# Designing a nanobody against a glutathione S-transferase family protein

The target is a glutathione S-transferase family protein from Pseudomonadota.

Target sequence: MLKIWGRITSSNVQKVLWCCAELGIEYERVDLGGPFGGNRDPEYLAMNPNGRVPTISDDGLILWESNTICRYLAATRQGERLYPGAPAARANVERWMDWQLSASGPPMASLLGMLVRARPAQRDQAAIEAARLQALSAWTILEEELADRPYLAGSELTLAEIALGTMVYRWHAFPIERPPLRNLKAWYERMRERPGFRTHIEIPIT

Starting nanobody, numbered sequentially along the chain: QVQLVESGGGLVQAGGSLRLSCAASGSLANVNILGWYRQAPGKQRELVAAIINGKLTDYADSVKGRFTLSRDNAKNTVYLQMNSLKPEDTAVYYCNVIDGNEYWGQGTQVTVSS

Co-folded model of the target and the binder:
């Protein structure tokens, strides 16, 4: 039985839960981190020295890093469509997963901190605008990449979408001005048609 | 490291126009974000206009139709043409570049008298 530690409101936990839904994987999930605490307990740190979520256990294998977990689950659960085996096709998916960590993630995390977690009176409007523009710079790259295909790696949903789903949901849910990016919007609406996305990604932001 | 120098500020009557310039010490051709912020007395700094990835231009609602952002890549300069100026446009205007790191100019004062 796959076991998953992490609160459902964590963007990185959401990647794993959506990945499981796409693969039809059954699991046991334990609330941990954020308001639940426990992520600094010695027993948890023995599994995940970063003290962060998610962590999984799969037949005695303990694994952390949400993108690595998604690749592992796809590779071990007949998930070739999500994570192709051929090196060129695999690299095409993996670059977007890495890009999520390095490019889209940081400005989106800044927006979360300032728009959702900070008190309204303490919000730095210029910093919010800078983060919004940085996120928009990243999304404009996706806008161009999506001009002639429905998904980032081609004709099928892959781990590229799994890695970015929460980010694009939050982009459309945050109380911010969004210049129109038609291909990005259509891409987002395609993901919204998936039951796993609706269940695990489209939830209140905290 | 990029240095930014604003110019073109000053005193103008309501309904008038000003053209702000921001000269950069390096190339602006491929910067991610390039634009203008302003800060009025007693208020937080706010976005006025920005060019994103050299293609998308975003304007604050309060200035749409009156202000035009443009650039001259050969001169490494960005411009803000401000028309139909109002007293509420009175502020210090700052040039901003984000290209991995964030850079700010020292600002130029714009004062609009009624």
């Amino acid at each position: 039985m796959l076991k998953i530690w992490g609160r459902i409101t964590s963007s990185n936990v959401q990647k794993v839960l959506w990945c499981c839904a796409e693969l039809g994987i059954e699991y046991e999930r334990v609330d941990l981190g954020g308001p639940f605490g426990g992520n600094r307990d010695p027993e948890y740190l023995a599994m995940n020295p970063n003290g962060r979520v998610p962590t999984i256990s799969d037949d005695g294998l303990i694994l952390w890093e949400s993108n690595t977990i998604c690749r592992y689950l796809a590779a071990t659960r007949q998930g070739e469509r999500l994570y192709p085996g051929a090196p060129a096709a695999r690299a095409n998916v993996e670059r977007w997963m890495d890009w999520q960590l390095s490019a889209s993630g940081p400005p989106m995390a800044s927006l979360l901190g300032m728009l959702v977690r900070a008190r309204p009176a303490q919000r730095d409007q210029a910093a919010i605008e800078a983060a919004r523009l940085q996120a928009l710079s990243a999304w404009t790259i996706l806008e161009e990449e999506l001009a002639d295909r429905p998904y980032l790696a081609g004709s099928e949903l892959t781990l590229a979408e799994i890695a970015l789903g929460t980010m694009v949901y939050r982009w459309h849910a945050f109380p911010i001005e969004r210049p129109p990016l038609r291909n990005l919007k259509a891409w987002y609406e395609r993901m919204r048609e998936r039951p796993g996305f609706r269940t695990h990604i489209e939830i209140p932001i905290t | 490291q990029v240095q930014l120098v604003e110019s073109g500020g000053g005193l103008v009557q309501a309904g008038g126009s000003l053209r702000l310039s921001c000269a950069a010490s390096g190339s602006l051709a491929n910067v991610n974000i390039l634009g203008w912020y302003r800060q009025a007395p007693g208020k937080q700094r706010e976005l006025v206009a920005a060019i994103i990835n050299g293609k998308l231009t975003d304007y604050a609602d309060s200035v749409k139709g009156r202000f035009t952002l443009s650039r001259d890549n050969a001169k490494n300069t960005v411009y803000l043409q401000m028309n139909s100026l109002k007293p509420e446009d009175t502020a210090v205007y700052y040039c901003n570049v984000i290209d991995g790191n964030e850079y700010w100019g020292q600002g130029t004062q714009v004062t609009v008298s009624s």

All structures and binding effects described here come from computation, and none has been measured.

## 1. N32T and N53F

The mutant carrying N32T and N53F is predicted to bind far more weakly than the starting design, our initial baseline. Asn32 in CDR1 only grazes target Ser137, whereas Asn53 in CDR2 rests against that serine and hydrogen-bonds to its side chain and backbone. Phenylalanine cannot make those bonds, and the mutant has no reliable binding pose. Position 53 is the likelier cause, although the paired changes leave this open.

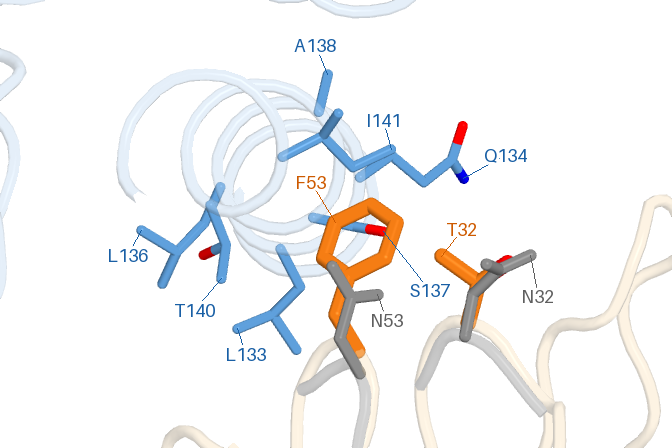
N53F and N32T overlaid on the baseline pose near target Gln134, Ser137 and Thr140, with old side chains gray, new ones orange and target residues blue. In every panel, a dashed line is a polar contact in that particular model; the text counts only contacts that most of the models share.

## 2. N101G

N101G is predicted to be neutral. Neither asparagine nor glycine at this CDR3 position keeps a contact with the target, so removing the side chain appears to cost little. The baseline retains Asn101.

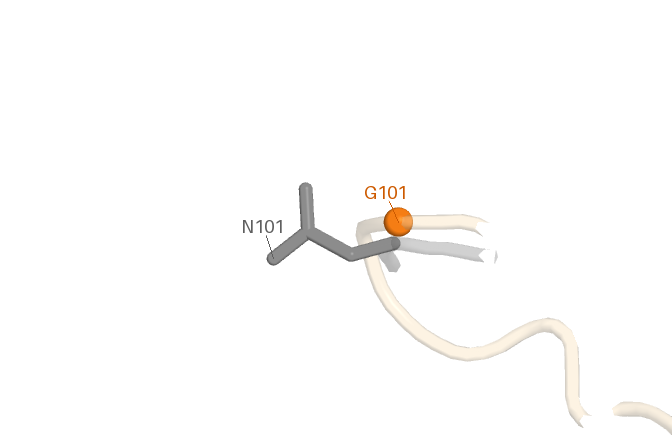
N101G, with no target residue near enough to be drawn.

## 3. I33A and L56V

With I33A and L56V, computed binding goes down sharply. In the baseline, Ile33 of CDR1 lies against Leu133, Gln134 and Ser137 on a target helix, while Leu56 of CDR2 meets target Leu136 and Pro179. Both changes shorten hydrophobic side chains, probably leaving gaps, and no dependable pose emerges. Their separate costs are unknown, and both are dropped.

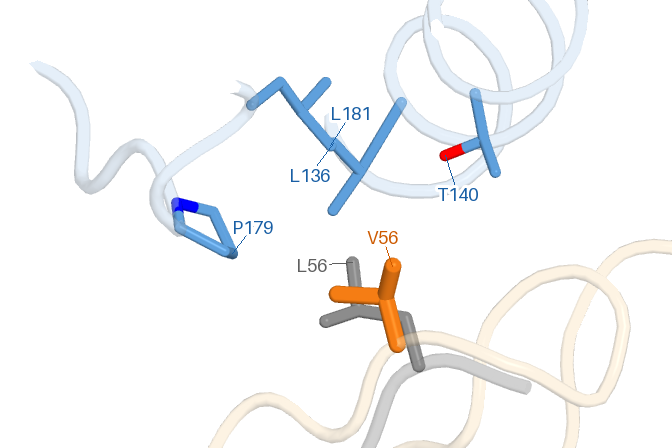
L56V beside target Leu136, Thr140, Pro179 and Leu181.

## 4. Y59D

Y59D is expected to reduce affinity greatly. Tyr59 in CDR2 has no lasting contact with the target, yet the aspartate mutant cannot be placed with confidence. The contacts do not explain this. The aromatic ring may support the nanobody's own structure, and it stays in the baseline.

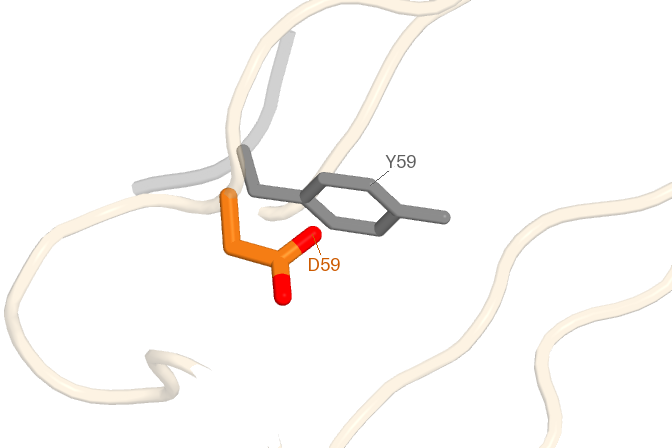
Y59D overlaid on the baseline pose, with no target residue close enough to show.

## 5. Y59L and I98L

Together, Y59L and I98L are predicted to be deleterious. Leu59 brushes target Glu177, and Leu98 in CDR3 meets target Ala130 and Gln134 just as Ile98 does. With no contact lost at either position, the cause is unclear: it could be the missing tyrosine ring or the different branching of leucine. Neither change is kept.

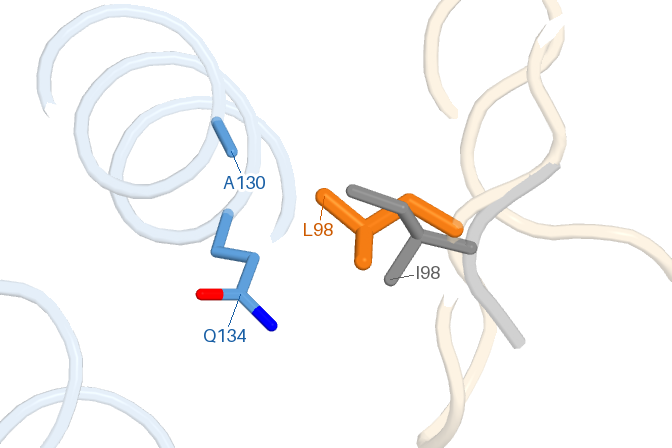
I98L next to target Ala130 and Gln134.

## 6. N53T

Computed binding goes down with N53T. The nanobody loses its hydrogen bonds to target Ser137, and the threonine only skims Ser137 and Thr140. Threonine has a hydroxyl, but it seems to lack the reach and geometry of the asparagine amide, so polarity alone is not enough. Asn53 remains.

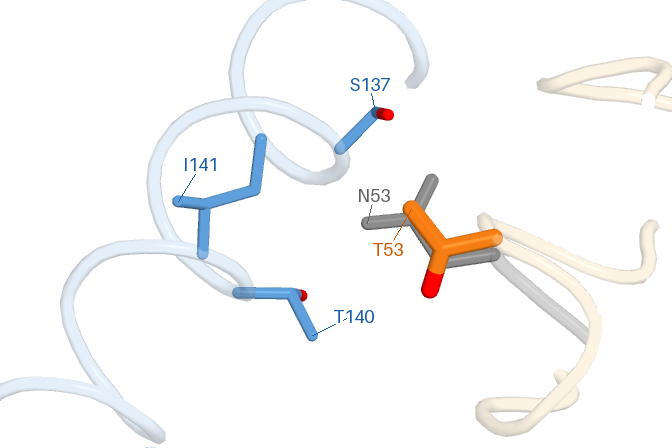
N53T near target Ser137, Thr140 and Ile141.

## 7. N53I

The N53I mutant is predicted to bind much more weakly. Isoleucine is similar in size to asparagine, but its branched hydrocarbon side chain cannot hydrogen-bond to target Ser137, and no trustworthy pose is found. This single change points to a need for polar pairing here, and the baseline stands.

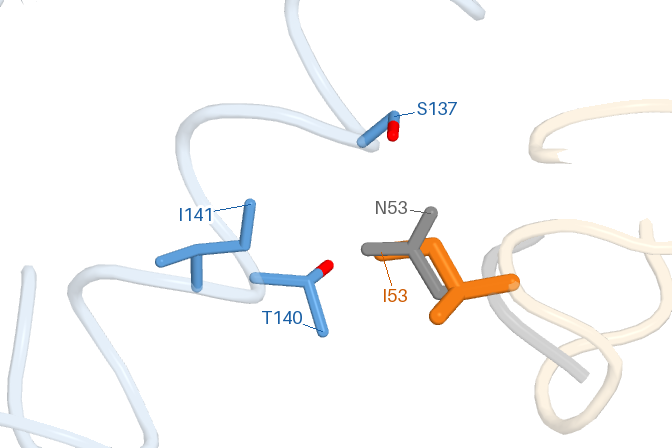
N53I beside target Ser137, Thr140 and Ile141.

## 8. I52V and G54Q

The CDR2 pair I52V and G54Q is expected to enhance affinity. Val52 keeps the isoleucine's contacts with target Leu136 and Ser137 but gives up Leu133, while Gln54, like the glycine before it, makes no steady contact. These contacts do not account for the gain. Since the changes flank Asn53, either might help position its loop. Both enter the baseline.

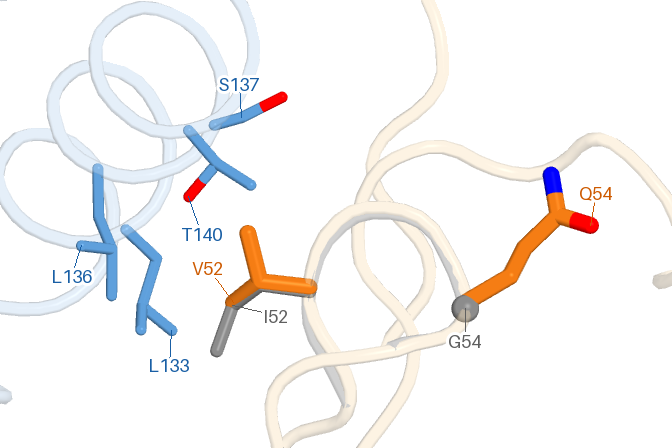
I52V and G54Q near target Leu133, Leu136, Ser137 and Thr140.

## 9. I33R

I33R is predicted to be strongly deleterious. In the current baseline, Ile33 nestles against target Leu133 and Gln134; with arginine, the nanobody has no convincing pose. A long, charged side chain probably fits poorly where a compact hydrophobic one covers the target's leucine. Ile33 is retained.

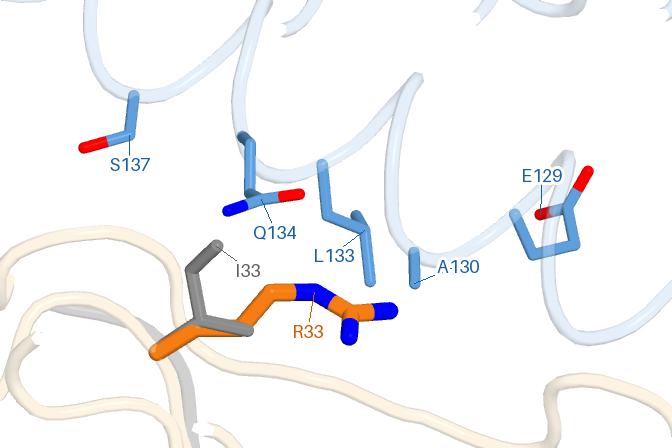
I33R overlaid on the baseline pose near target Glu129, Leu133, Gln134 and Ser137.

## 10. E102Q

With E102Q, computed binding goes up. This CDR3 residue touches target Ala130 only lightly before and after, so no new contact explains the result. Glutamine preserves the shape of glutamate while removing its charge, which may ease repulsion from target Glu129 or lower the cost of shedding water at the interface edge. Gln102 joins the baseline.

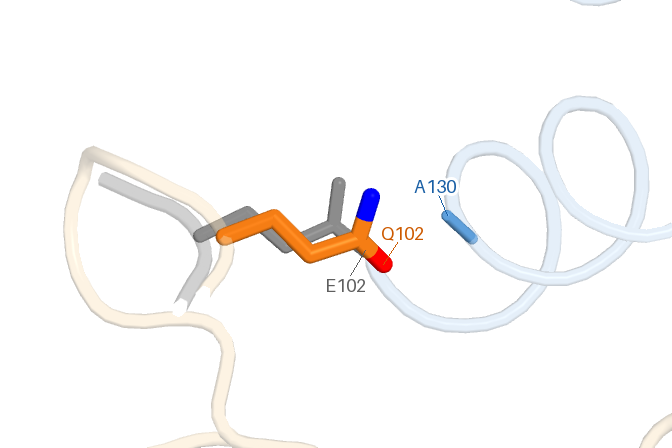
E102Q beside target Ala130.

## 11. I98P and Q102R

Combining I98P and Q102R is expected to reduce affinity markedly. Pro98 keeps target Ala130 but exchanges Gln134 for Leu133, and Arg102 has no stable contact. The nanobody framework also loses ground: Tyr37 leaves target Ala126 and Glu129, and Gln44 loses its hydrogen bond to the backbone of target Arg123. Proline may reshape CDR3 and shift the whole nanobody, though arginine could contribute. Both changes are discarded.

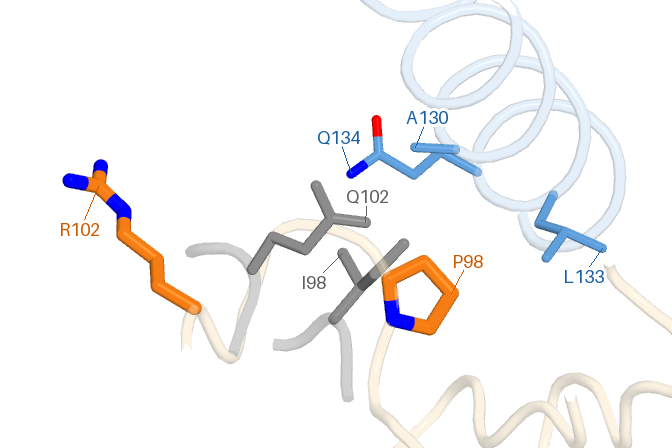
I98P and Q102R near target Ala130, Leu133 and Gln134.

## 12. I33Y and V52Q

A mutant with I33Y and V52Q is predicted to bind far more weakly. Between them, the nanobody's Ile33 and Val52 cover target Leu133, Gln134, Leu136 and Ser137. A bulky ring and a longer polar side chain may crowd this stretch of helix, and the pose becomes uncertain. Neither change can be blamed alone, and neither is adopted.

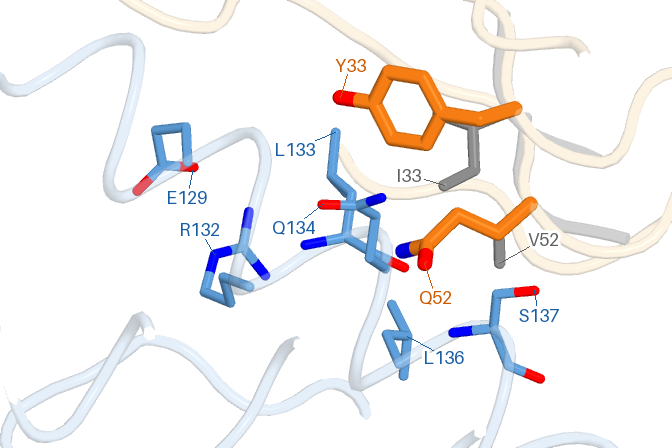
I33Y and V52Q overlaid on the baseline pose near target Leu133, Gln134, Leu136 and Ser137.

## 13. N53Y and D58Y

Computed binding goes down steeply with N53Y and D58Y. Tyr53 abandons the hydrogen bonds to target Ser137 and lies against Thr140, Ile141 and Glu144 instead. In CDR2, Asp58 forms a salt bridge with target Arg132, touches Leu133 and Pro179, and sits near the like-charged Glu129; Tyr58 instead leans on Arg132 and Glu177, hydrogen-bonding to the latter.

Elsewhere on the nanobody, Asn32 gains a hydrogen bond to target Ser137 and Lys64 a salt bridge to target Glu177, while Ile33 loses target Ser137. The new contacts apparently fail to offset the lost ones, and the baseline is unchanged.

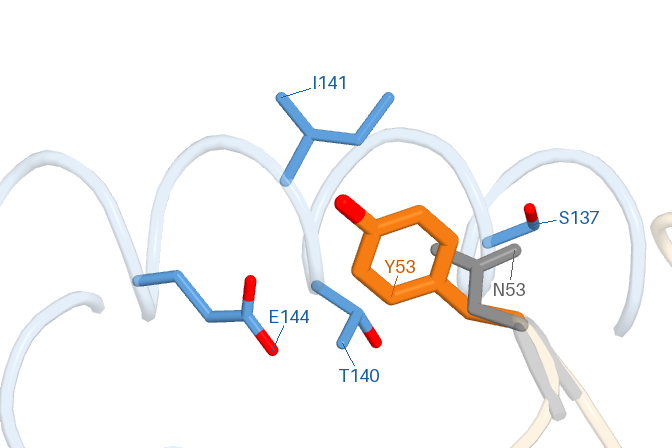
N53Y alongside target Ser137, Thr140, Ile141 and Glu144.

## 14. N32P and D58I

N32P with D58I is predicted to be beneficial. Pro32 grazes target Ser137 as the asparagine does. Ile58 gives up the salt bridge with target Arg132 and the contact with Leu133, but removes the repulsion from Glu129 and settles against Leu136 and Pro179. The nanobody's Lys64 also gains a salt bridge with target Glu177.

A hydrophobic side chain plausibly suits this leucine and proline patch better than a charge does, though Pro32 might also help by stiffening CDR1. The pair is carried into the baseline.

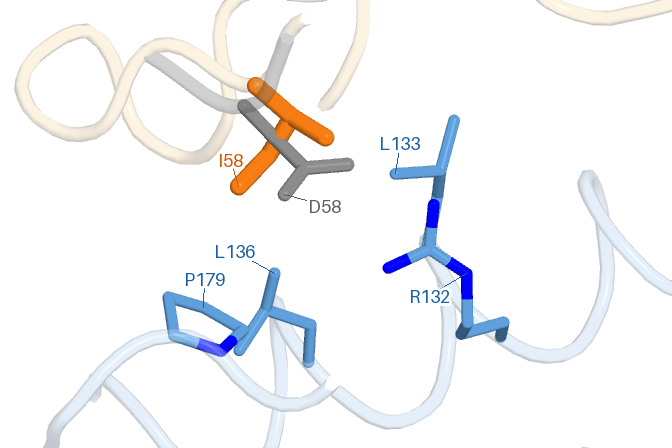
D58I among target Arg132, Leu133, Leu136 and Pro179.

## 15. P32H and N53Y

P32H and N53Y together are expected to reduce affinity substantially. His32 keeps only the faint contact with target Ser137, and the nanobody's Val52 picks up target Leu133. Tyr53 again trades the Ser137 hydrogen bonds for target Thr140, Ile141 and Glu144. Both mutants with Tyr53 fare badly, which implicates that trade without isolating it. The baseline holds.

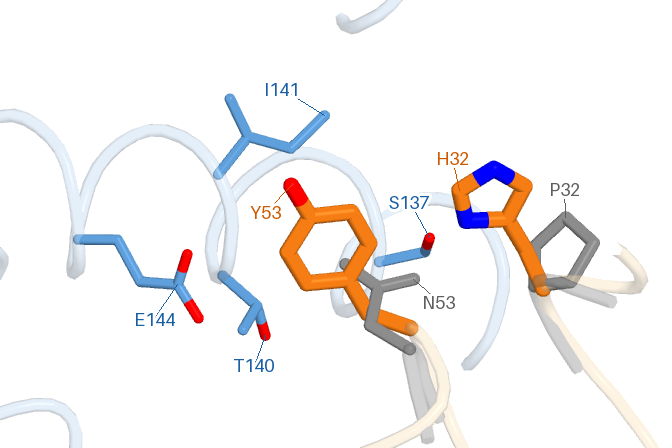
N53Y and P32H near target Ser137, Thr140, Ile141 and Glu144.

## 16. N53G

The N53G mutant is predicted to bind more weakly. Glycine leaves this position with no steady target contact, removing the hydrogen bonds to target Ser137 without adding bulk. This suggests that the bonds matter in themselves, and that the larger penalty for isoleucine also reflects poor fit. Asn53 is kept.

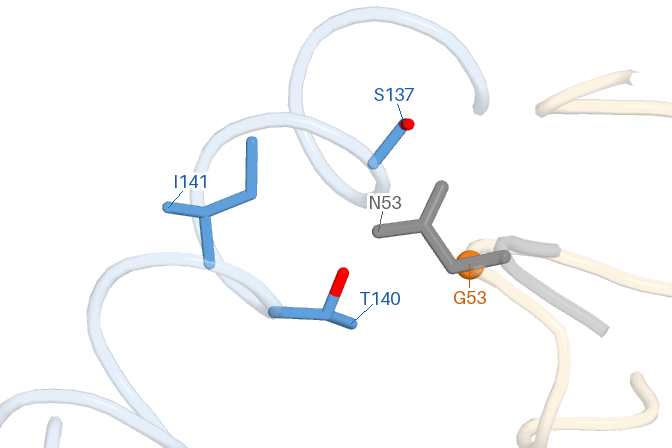
N53G near target Ser137, Thr140 and Ile141.

## 17. V31I and I58Y

For V31I with I58Y, computed binding goes down. Position 31 in CDR1 stays clear of the target with either residue, while Tyr58 loses the isoleucine's hold on target Leu136 and Pro179. The nanobody's Asn53 gains target Thr140, but its Tyr37 loses target Glu129. The lost hydrophobic contact at position 58 is the likelier cause, though it is not tested alone. Both changes are dropped.

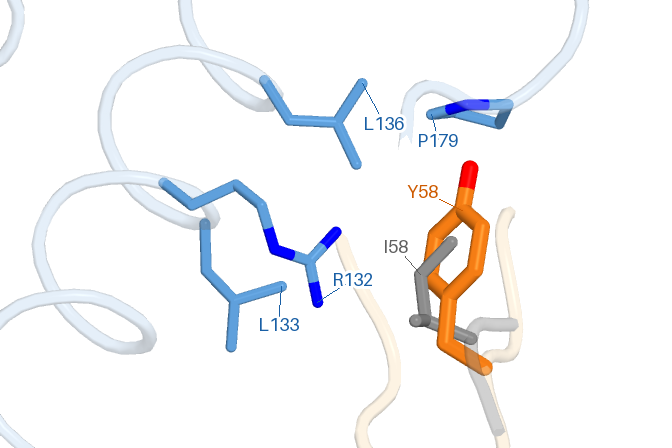
I58Y beside target Arg132, Leu133, Leu136 and Pro179.

## What the predictions favor

The best design is mutant 14, which carries N32P, I52V, G54Q, D58I and E102Q. It has a confidently modelled interface and is predicted to bind far more tightly than the starting nanobody.

Final sequence: QVQLVESGGGLVQAGGSLRLSCAASGSLANVPILGWYRQAPGKQRELVAAIVNQKLTIYADSVKGRFTLSRDNAKNTVYLQMNSLKPEDTAVYYCNVIDGNQYWGQGTQVTVSS

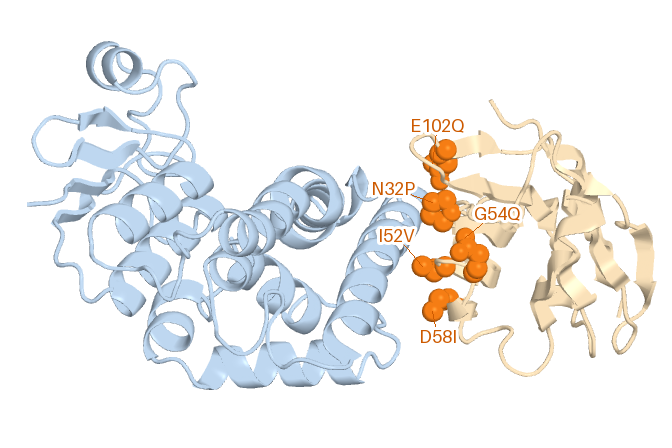
The whole final complex, with the target pale blue, the nanobody pale orange and side chains that differ from the start as orange spheres.

The predictions favor a binder that covers the target's helical face with aliphatic side chains of moderate size. On the nanobody, Ile33 and Ile98 meet the stretch from target Ala130 to Ser137, Val52 meets target Leu136 and Ser137, and Leu56 and Ile58 share target Leu136 and Pro179. The clearest polar preference is asparagine at position 53, hydrogen-bonded to target Ser137: every mutant replacing it is predicted to bind more weakly.

Other modelled contacts are never changed directly, so their importance is less certain. The nanobody's Tyr37, Leu47 and Ala50 line the helix from target Ala126 to Leu133, and its Gln44 bonds to the backbone of target Arg123 and Gln125. Its Lys55 and Lys64 pair with target Glu144 and Glu177, respectively.

At nanobody position 102, the predictions prefer glutamine to glutamate, and they support keeping Tyr59 despite its lack of steady contact. They disfavor arginine at position 33 and, on evidence from paired changes only, shrinking positions 33 and 56, tyrosine at 33 or 58, glutamine at 52 and proline at 98.